A binder to this site on a LuxR family transcriptional regulator from Actinomycetes had to cover nonpolar side chains on helices and loops while accommodating the acidic and basic groups among them, which are costly to bury without a partner.

Target sequence: MTGEGAGVIGVLIADDQAAVRSALRLVLDAEPDIEVLAEAEDGAQAVRLARERRPAVAVVDLRMPRLDGVAAIRELVGLPEPPTVVALTTFDLDEYLFGALRAGAAGFLLKDSGPVLLLAAVRAAERGRGLLDPQVTRRVISRFATPDPRPATAGLDRLTAREREVLRHVAEGRSNAEIARELWIEEGTVKTHVARVLAKLGLRTRVHAVIYAYEHGFTRREPGLDYHRRR

Starting minibinder, 80 residues: MEDFITEEEFERLKELGDRYPFFRLTYFAMKKSGRPDLLAFLRQFGIRSIEEFEDEFEEAEDEFRELKREIERRRRRRRR

Modelled complex:
């Protein structure tokens, strides 16, 4: 099972509630393949301890003082030896759910979903995989499949019409080959357009472009309340 | 979009809502056994017996279900 070195998953817990932090430690330390390396009471402390202890996984509460959990996730993911982050929260408000995912969380759990799911998420995170709480999975899927009703605004003005068309297909989850076929152009040309879209929007990866499109309501499905009249 | 929970309301709901996860996580750890004296752990949080823990857990679960219903009710009103 364990490869060489019979690895123990080093975990950092970040939560400002001492009782919950202590209960999380009880659950995690009971597992033979998991060890809690550090506990943090706020986001700033979480980042410092992650630098020092270099955990494989950080379980981060989204509402903490002095550096909220979304900001803490962003900083953790940006470390030289970043942990894989599992976001944990009592309630699944859209701002925190999608904020945590945009910040780079690999997993998202509700605290009431219980310890079996928590353990699964920690183990998945150590393997470089993500786990979404079933309570939020439908909403995440719907956001990608259905446009956010928020209007498209910042940054999209810099794209050409062709680049917007390409971004729309990217947001639908199409591959470059599929886009090339749909648009009757070369796949290399699609790659060029995707690269230009990323550069113009200041985005690093294709996944970020998909997220960007959904955040700004730039998809062809369910454009919200904005009805365009026939021309 | 309308704001269905203010920041202040969220902070209060978080405080109330974290009680149930504490009990649920602790109960799971109890059932697995092999931990140090659970009563010593519980006393750190003002719980003096297993019976008191179970009573508090039931109360926390009821409170949490009520909070969750209220949040879902507010979410549905926002979508109308």
């Amino acid at each position: 099972m364990t490869g060489e070195g019979a690895g123990v998953i080093g975990v950092l817990i970040a939560d400002d509630q001492a009782a919950v932090r202590s209960a999380l430690r009880l659950v995690l330390d009971a597992e033979p393949d998991i060890e809690v390396l550090a506990e943090a009471e706020d986001g700033a402390q979480a980042v410092r301890l992650a630098r020092e202890r270099r955990p494989a996984v950080a379980v981060v509460d989204l509402r903490m003082p002095r550096l909220d959990g979304v900001a803490a996730i962003r900083e953790l993911v940006g470390l030289p030896e970043p942990p894989t982050v599992v976001a944990l929260t009592t309630f699944d408000l859209d701002e925190y759910l999608f904020g945590a995912l945009r910040a780079g969380a690999a997993g998202f759990l509700l605290k009431d979903s219980g310890p079996v799911l928590l353990l699964a998420a920690v183990r998945a995170a150590e393997r470089g995989r993500g786990l979404l709480d079933p309570q939020v999975t439908r909403r995440v899927i719907s956001r990608f499949a259905t446009p956010d009703p928020r209007p498209a605004t910042a940054g999209l003005d810099r794209l050409t019409a062709r680049e917007r068309e390409v971004l729309r297909h990217v947001a639908e989850g199409r591959s470059n080959a599929e886009i090339a076929r749909e648009l009757w152009i070369e796949e290399g040309t699609v790659k060029t357009h995707v690269a230009r879209v990323l550069a113009k929007l200041g985005l690093r990866t294709r996944v970020h472009a998909v997220i960007y499109a959904y955040e700004h309501g730039f998809t062809r499905r369910e454009p919200g309340l904005d009805y365009h009249r026939r021309r | 979009m309308e704001d269905f929970i203010t920041e202040e309301e969220f902070e209060r709901l978080k405080e109330l809502g974290d009680r149930y996860p504490f009990f649920r996580l602790t109960y799971f750890a109890m059932k697995k056994s092999g931990r140090p004296d659970l009563l010593a752990f519980l006393r750190q949080f003002g719980i003096r017996s297993i019976e008191e823990f179970e009573d508090e857990f039931e109360e926390a679960e009821d409170e949490f279900r009520e909070l969750k219903r209220e949040i879902e009710r507010r979410r549905r009103r926002r979508r109308r």

All structures and binding outcomes were predicted from modeled complexes, not measured. Each step modified the incumbent, the best design up to that point.

In step 1, the Met1→Leu variant's predicted grip on the target was looser than before. The terminal methionine had no stable partner, and leucine only grazed target Glu95. Target Arg63 lost salt bridges to binder Glu7 and Glu11 while gaining one to binder Asp18, possibly an unfavorable exchange.

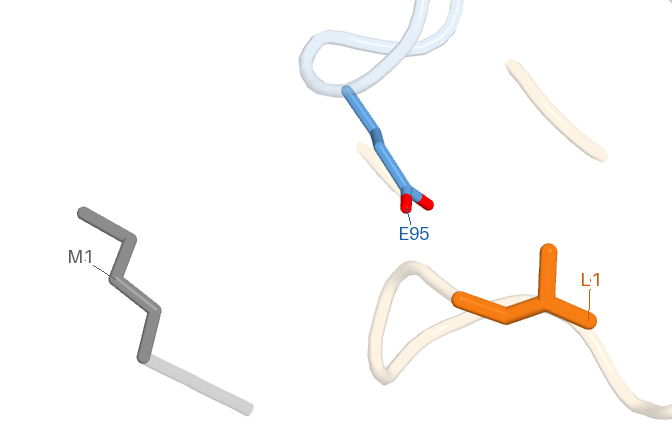
Met1→Leu near target Glu95, with the old binder overlaid on the new pose (old side chain gray, new orange, target residues blue). Each close-up shows one of several predicted models, with close polar atoms joined by dashes; a bond that most other predictions lack is treated as absent in the text.

In step 2, Ala29→Met lowered affinity in silico. The longer side chain extended this helix 1 contact from target Leu26 to Val27 and Ala30, but the same two salt bridges to target Arg63 disappeared, perhaps outweighing the added packing.

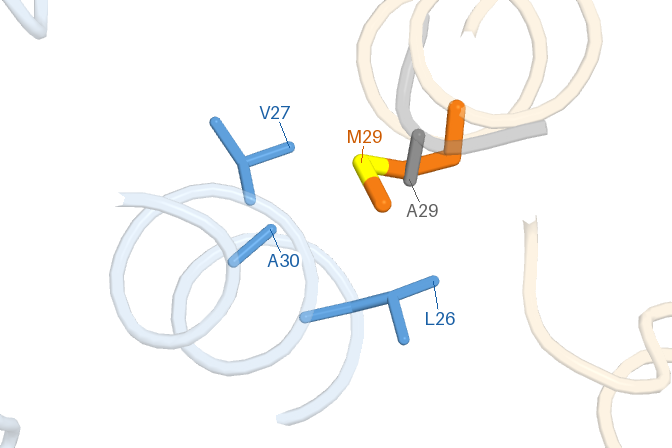
Ala29→Met with target Leu26, Val27 and Ala30.

Swapping in Phe41→Tyr in step 3 left an about equally good binder, as modeled. The helix 2 ring still lay against target Leu26, and a hydrogen bond replaced its packing with target Ser22. That bond may only have repaid the cost of taking the hydroxyl out of water.

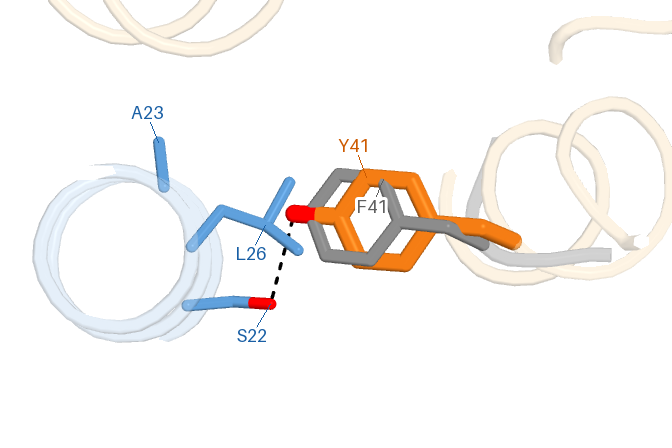
Phe41→Tyr with target Ser22, Ala23 and Leu26.

In step 4, Asp18→Ala, Phe28→Leu and Arg78→Tyr rendered the binder far less potent in the prediction. In helix 1, alanine gave up a salt bridge to target Lys111 and a hydrogen bond to Thr90, while leucine lost the target's nonpolar patch of Val27, Pro115, Val116 and Leu119. Binder position 78, in helix 3, lost a marginal contact with target Asp94. The pose shifted, and no single substitution could be blamed.

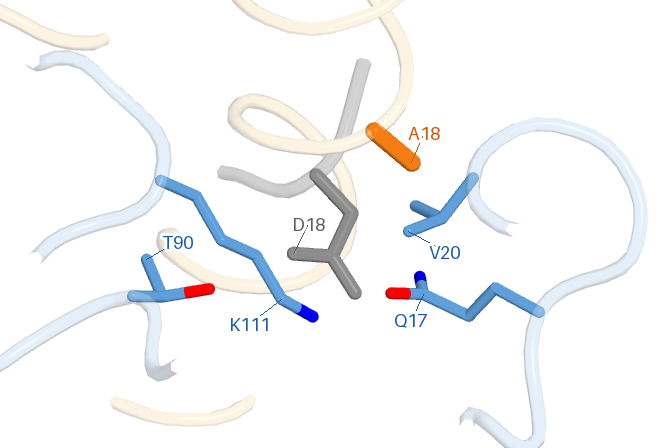
Asp18→Ala with target Gln17, Val20, Thr90 and Lys111.

The Ser33→Arg variant of step 5 roughly kept its predicted affinity. This loop serine had no lasting contact, and arginine merely brushed target Asp29 and Ala30, apparently too lightly to matter.

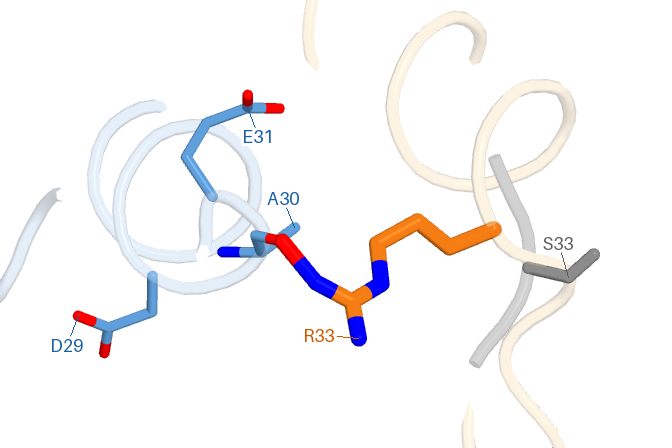
Ser33→Arg with target Asp29, Ala30 and Glu31.

With Lys14→Met, Lys32→Tyr and Phe64→Trp in step 6, the modeled grip was far looser. Replacing the helix 1 lysines removed salt bridges from position 14 to target Asp16 and Asp61, and from position 32 to target Glu31. In helix 3, tryptophan retained target Asp112 but lost Phe91, and the binder shifted. Lost charge pairing, added bulk or both could have been responsible.

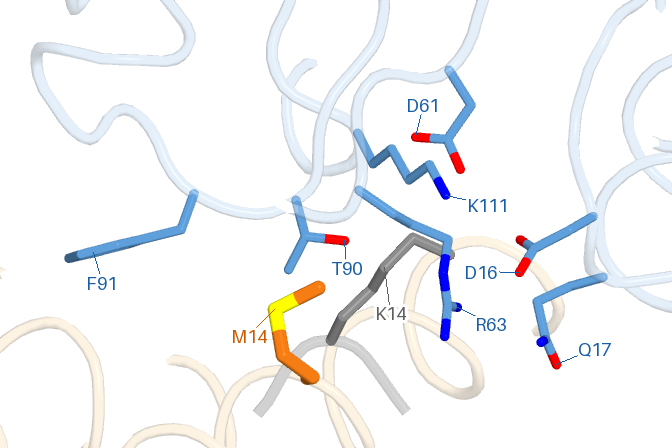
Lys14→Met with target Asp16, Asp61, Arg63 and Thr90.

In step 7, Phe28→Met sharply lowered affinity in silico. Methionine held none of the ring's contacts with target Val27, Pro115, Val116 and Leu119. This isolated substitution suggested that the patch required a broad, rigid ring, and that hydrophobicity alone was insufficient.

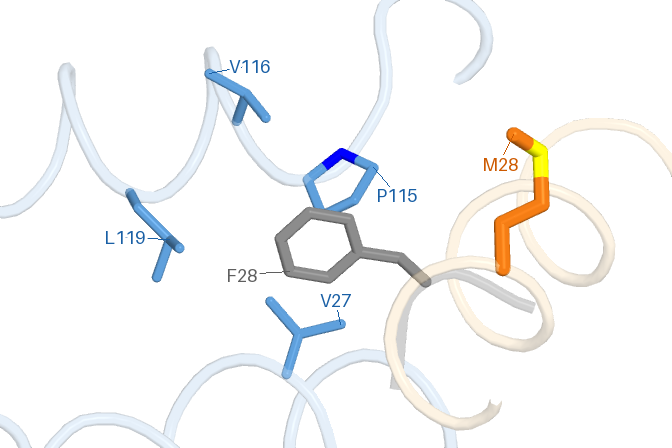
Phe28→Met with target Val27, Pro115, Val116 and Leu119.

Introducing Phe28→Leu, Ile71→Tyr and Arg78→Tyr in step 8 gave a much weaker predicted binder. In helix 3, Tyr71 kept target Phe91 and added hydrogen bonds to the target backbone at Asp92 and Leu93, while Tyr78 found no partner. Binder Leu28 reached only Pro115 of the target patch, which, given step 7, was the likeliest cause.

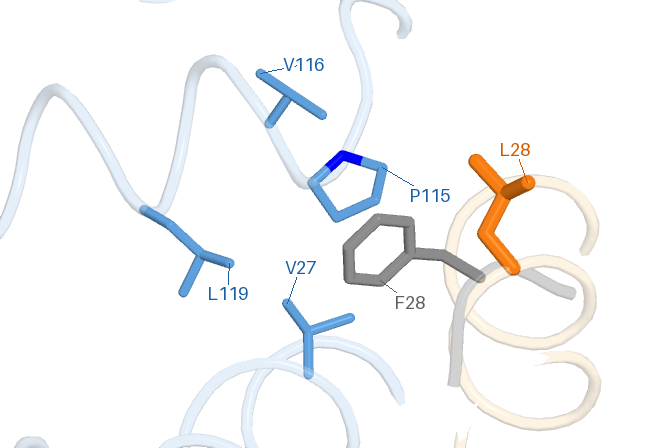
Phe28→Leu with target Val27, Pro115, Val116 and Leu119.

In step 9, Phe10→Asp, Asp18→Gln and Arg35→Trp made the binder far less potent by computation. No reliable pose emerged, so the new contacts were unknown. Binder Phe10, in helix 1, had rested against target Arg63, Phe91, Leu93 and Tyr96, whereas the binder's loop residue Arg35 had been free. Putting a charge in that largely nonpolar site and neutralizing the partner of target Lys111 were both plausible liabilities.

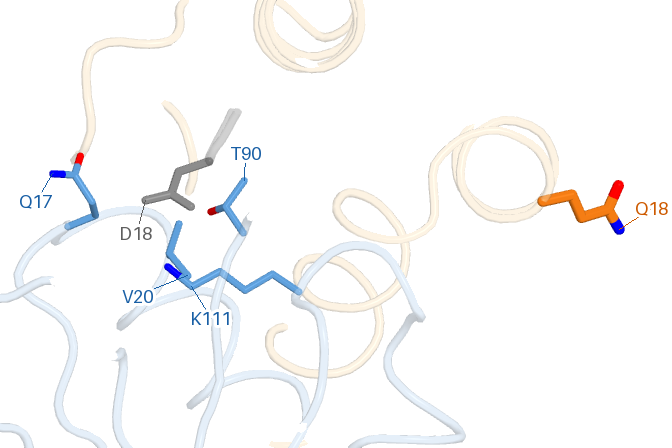
Asp18→Gln, overlaid on the earlier pose, with target Gln17, Val20, Thr90 and Lys111.

The Tyr20→His variant of step 10 lost much of its predicted affinity and could not be placed with confidence. The helix 1 tyrosine had packed only against target Asp112, which did not explain so large an effect.

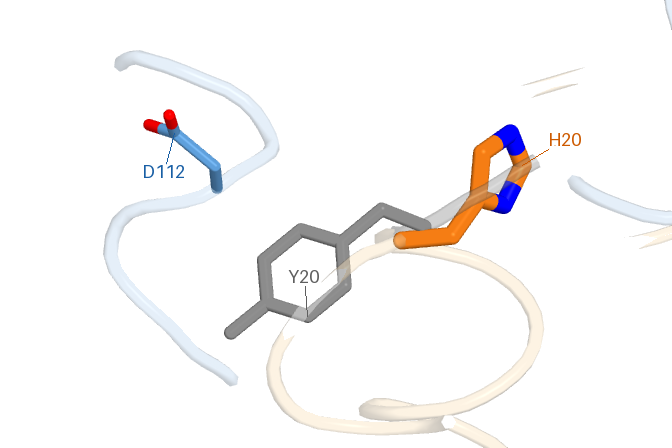
Tyr20→His with target Asp112.

With Phe10→Tyr, Glu11→His and Lys32→Arg in step 11, the predicted grip was tighter, and this variant replaced the starting design as incumbent. Binder Tyr10 preserved the ring's packing and added hydrogen bonds to target Thr89 and the Phe91 backbone. Binder His11 gave up the salt bridge to target Arg63, while Arg32 maintained the one to target Glu31. The new hydroxyl was a plausible contributor, but was never tested alone.

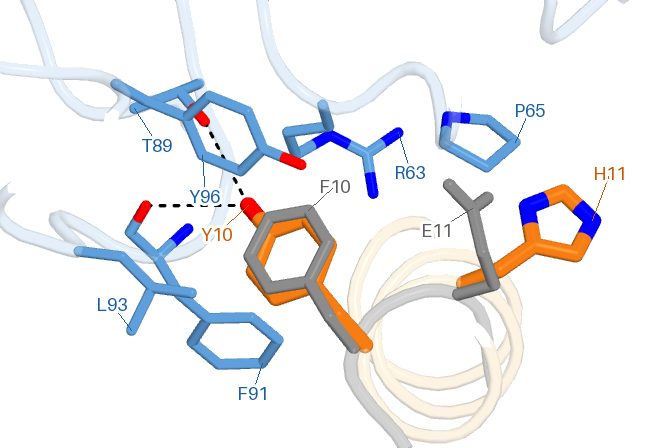
Phe10→Tyr and Glu11→His with target Arg63, Thr89, Phe91, Leu93 and Tyr96.

In step 12, Ile5→Val, Leu13→Phe and Lys14→Ala left affinity essentially unaltered in silico. The loop valine and helix 1 phenylalanine firmed up faint contacts with target Leu93 and Phe91, respectively, while alanine forfeited the salt bridges to target Asp16 and Asp61. Either the packing compensated, or those bridges contributed little.

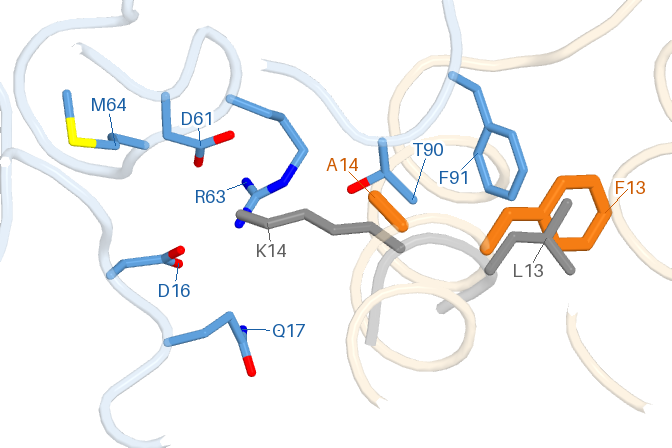
Lys14→Ala and Leu13→Phe with target Asp16, Asp61, Arg63 and Phe91.

Swapping in Glu2→Val, Leu25→Phe and Arg75→Lys in step 13 produced a binder predicted to match the incumbent. The loop valine removed a like-charge approach to target Asp94, but also hydrogen bonds to the target backbone. In helix 1, phenylalanine added target Gly114 to leucine's contacts with Ala23, Leu24, Val27 and Pro115, and the helix 3 lysine bonded to the backbone of target Asp92. Gains and losses may have canceled.

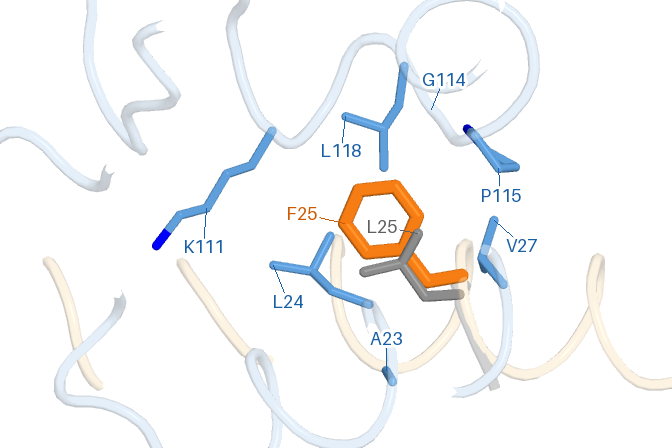
Leu25→Phe with target Ala23, Leu24, Val27, Gly114 and Pro115.

In step 14, Ser33→Arg left the binder about as potent as the incumbent in the model. Unlike serine, arginine lay against target Leu26, but it again formed no salt bridge, consistent with a peripheral role.

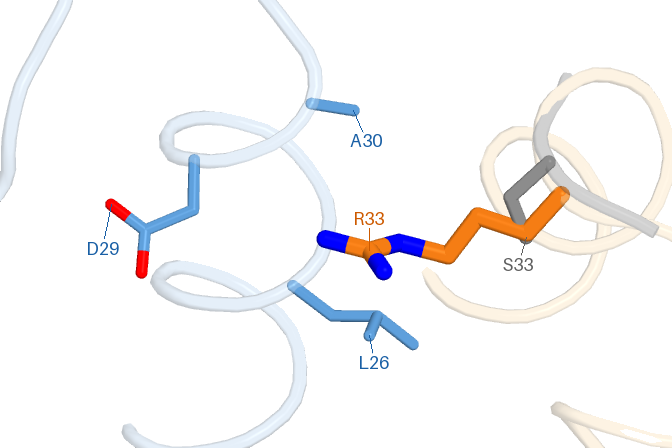
Ser33→Arg with target Leu26, Asp29 and Ala30.

The Pro21→Tyr variant of step 15 gained predicted affinity and became the incumbent. Proline had touched only target Lys111, whereas tyrosine also reached target Val20, Leu24 and Leu88. The ring probably filled unused nonpolar space, and removing proline may also have favored helix 1.

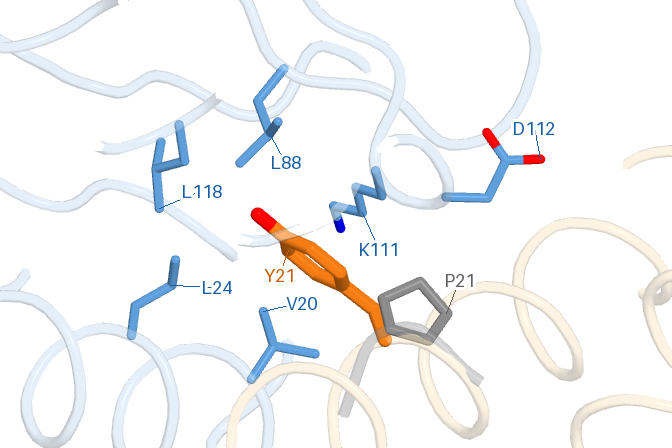
Pro21→Tyr with target Val20, Leu24, Leu88 and Lys111.

With His11→Tyr, Gly17→Asn and Leu25→Phe in step 16, the computed grip was looser. Each helix 1 substitution added contact: tyrosine hydrogen-bonded to target Arg63, asparagine settled against target Thr90, and phenylalanine reached target Gly114 and Leu118. However, binder Tyr21 lost target Leu88 and binder Phe22 lost target Ala23, suggesting that the added bulk disturbed neighboring packing.

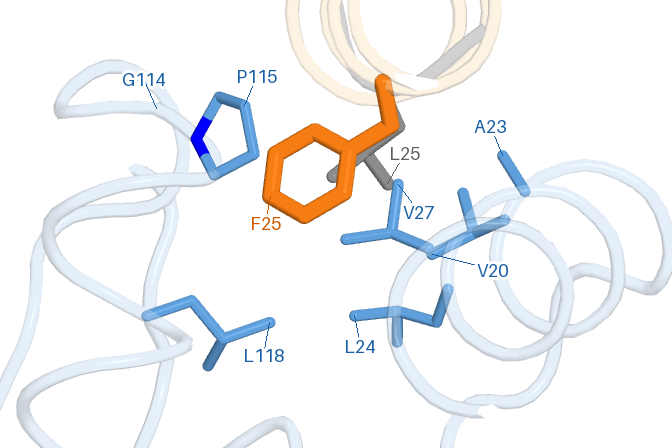
Leu25→Phe with target Ala23, Leu24, Val27, Gly114, Pro115 and Leu118.

The best design overall was that of step 15, carrying Phe10→Tyr, Glu11→His, Pro21→Tyr and Lys32→Arg. It was predicted to bind far better than the start, with a confidently modeled interface.

Final sequence: MEDFITEEEYHRLKELGDRYYFFRLTYFAMKRSGRPDLLAFLRQFGIRSIEEFEDEFEEAEDEFRELKREIERRRRRRRR

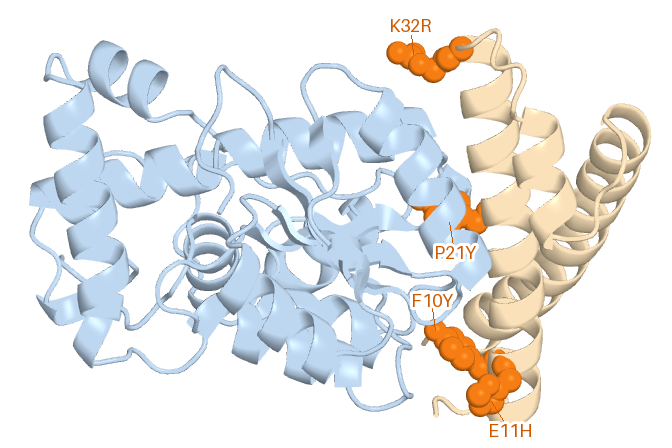
The final complex, with the target pale blue, the binder pale orange and the substituted side chains as orange spheres.

The predictions favored an interface carried by a nonpolar face of binder helix 1. The clearest evidence supported aromatic rings at binder position 21, against target Val20, Leu24 and Leu88, and position 28, against target Val27, Pro115, Val116 and Leu119, with leucine sufficient between them at 25. Tyrosine was strongly preferred to histidine at binder position 20. Binder position 10 suited a ring beside target Phe91 and Leu93, although its hydrogen bonds did not persist in the final model.

Around this core, the favored design paired binder Asp18 with target Lys111 and a basic residue at 32 with target Glu31, though neither pair was tested alone; binder Lys14 was replaceable in one combination. The predictions argued against exchanging binder Phe28 for a nonaromatic side chain, and gave no reward for enlarging binder positions 25, 29 or 33 simply to add contacts.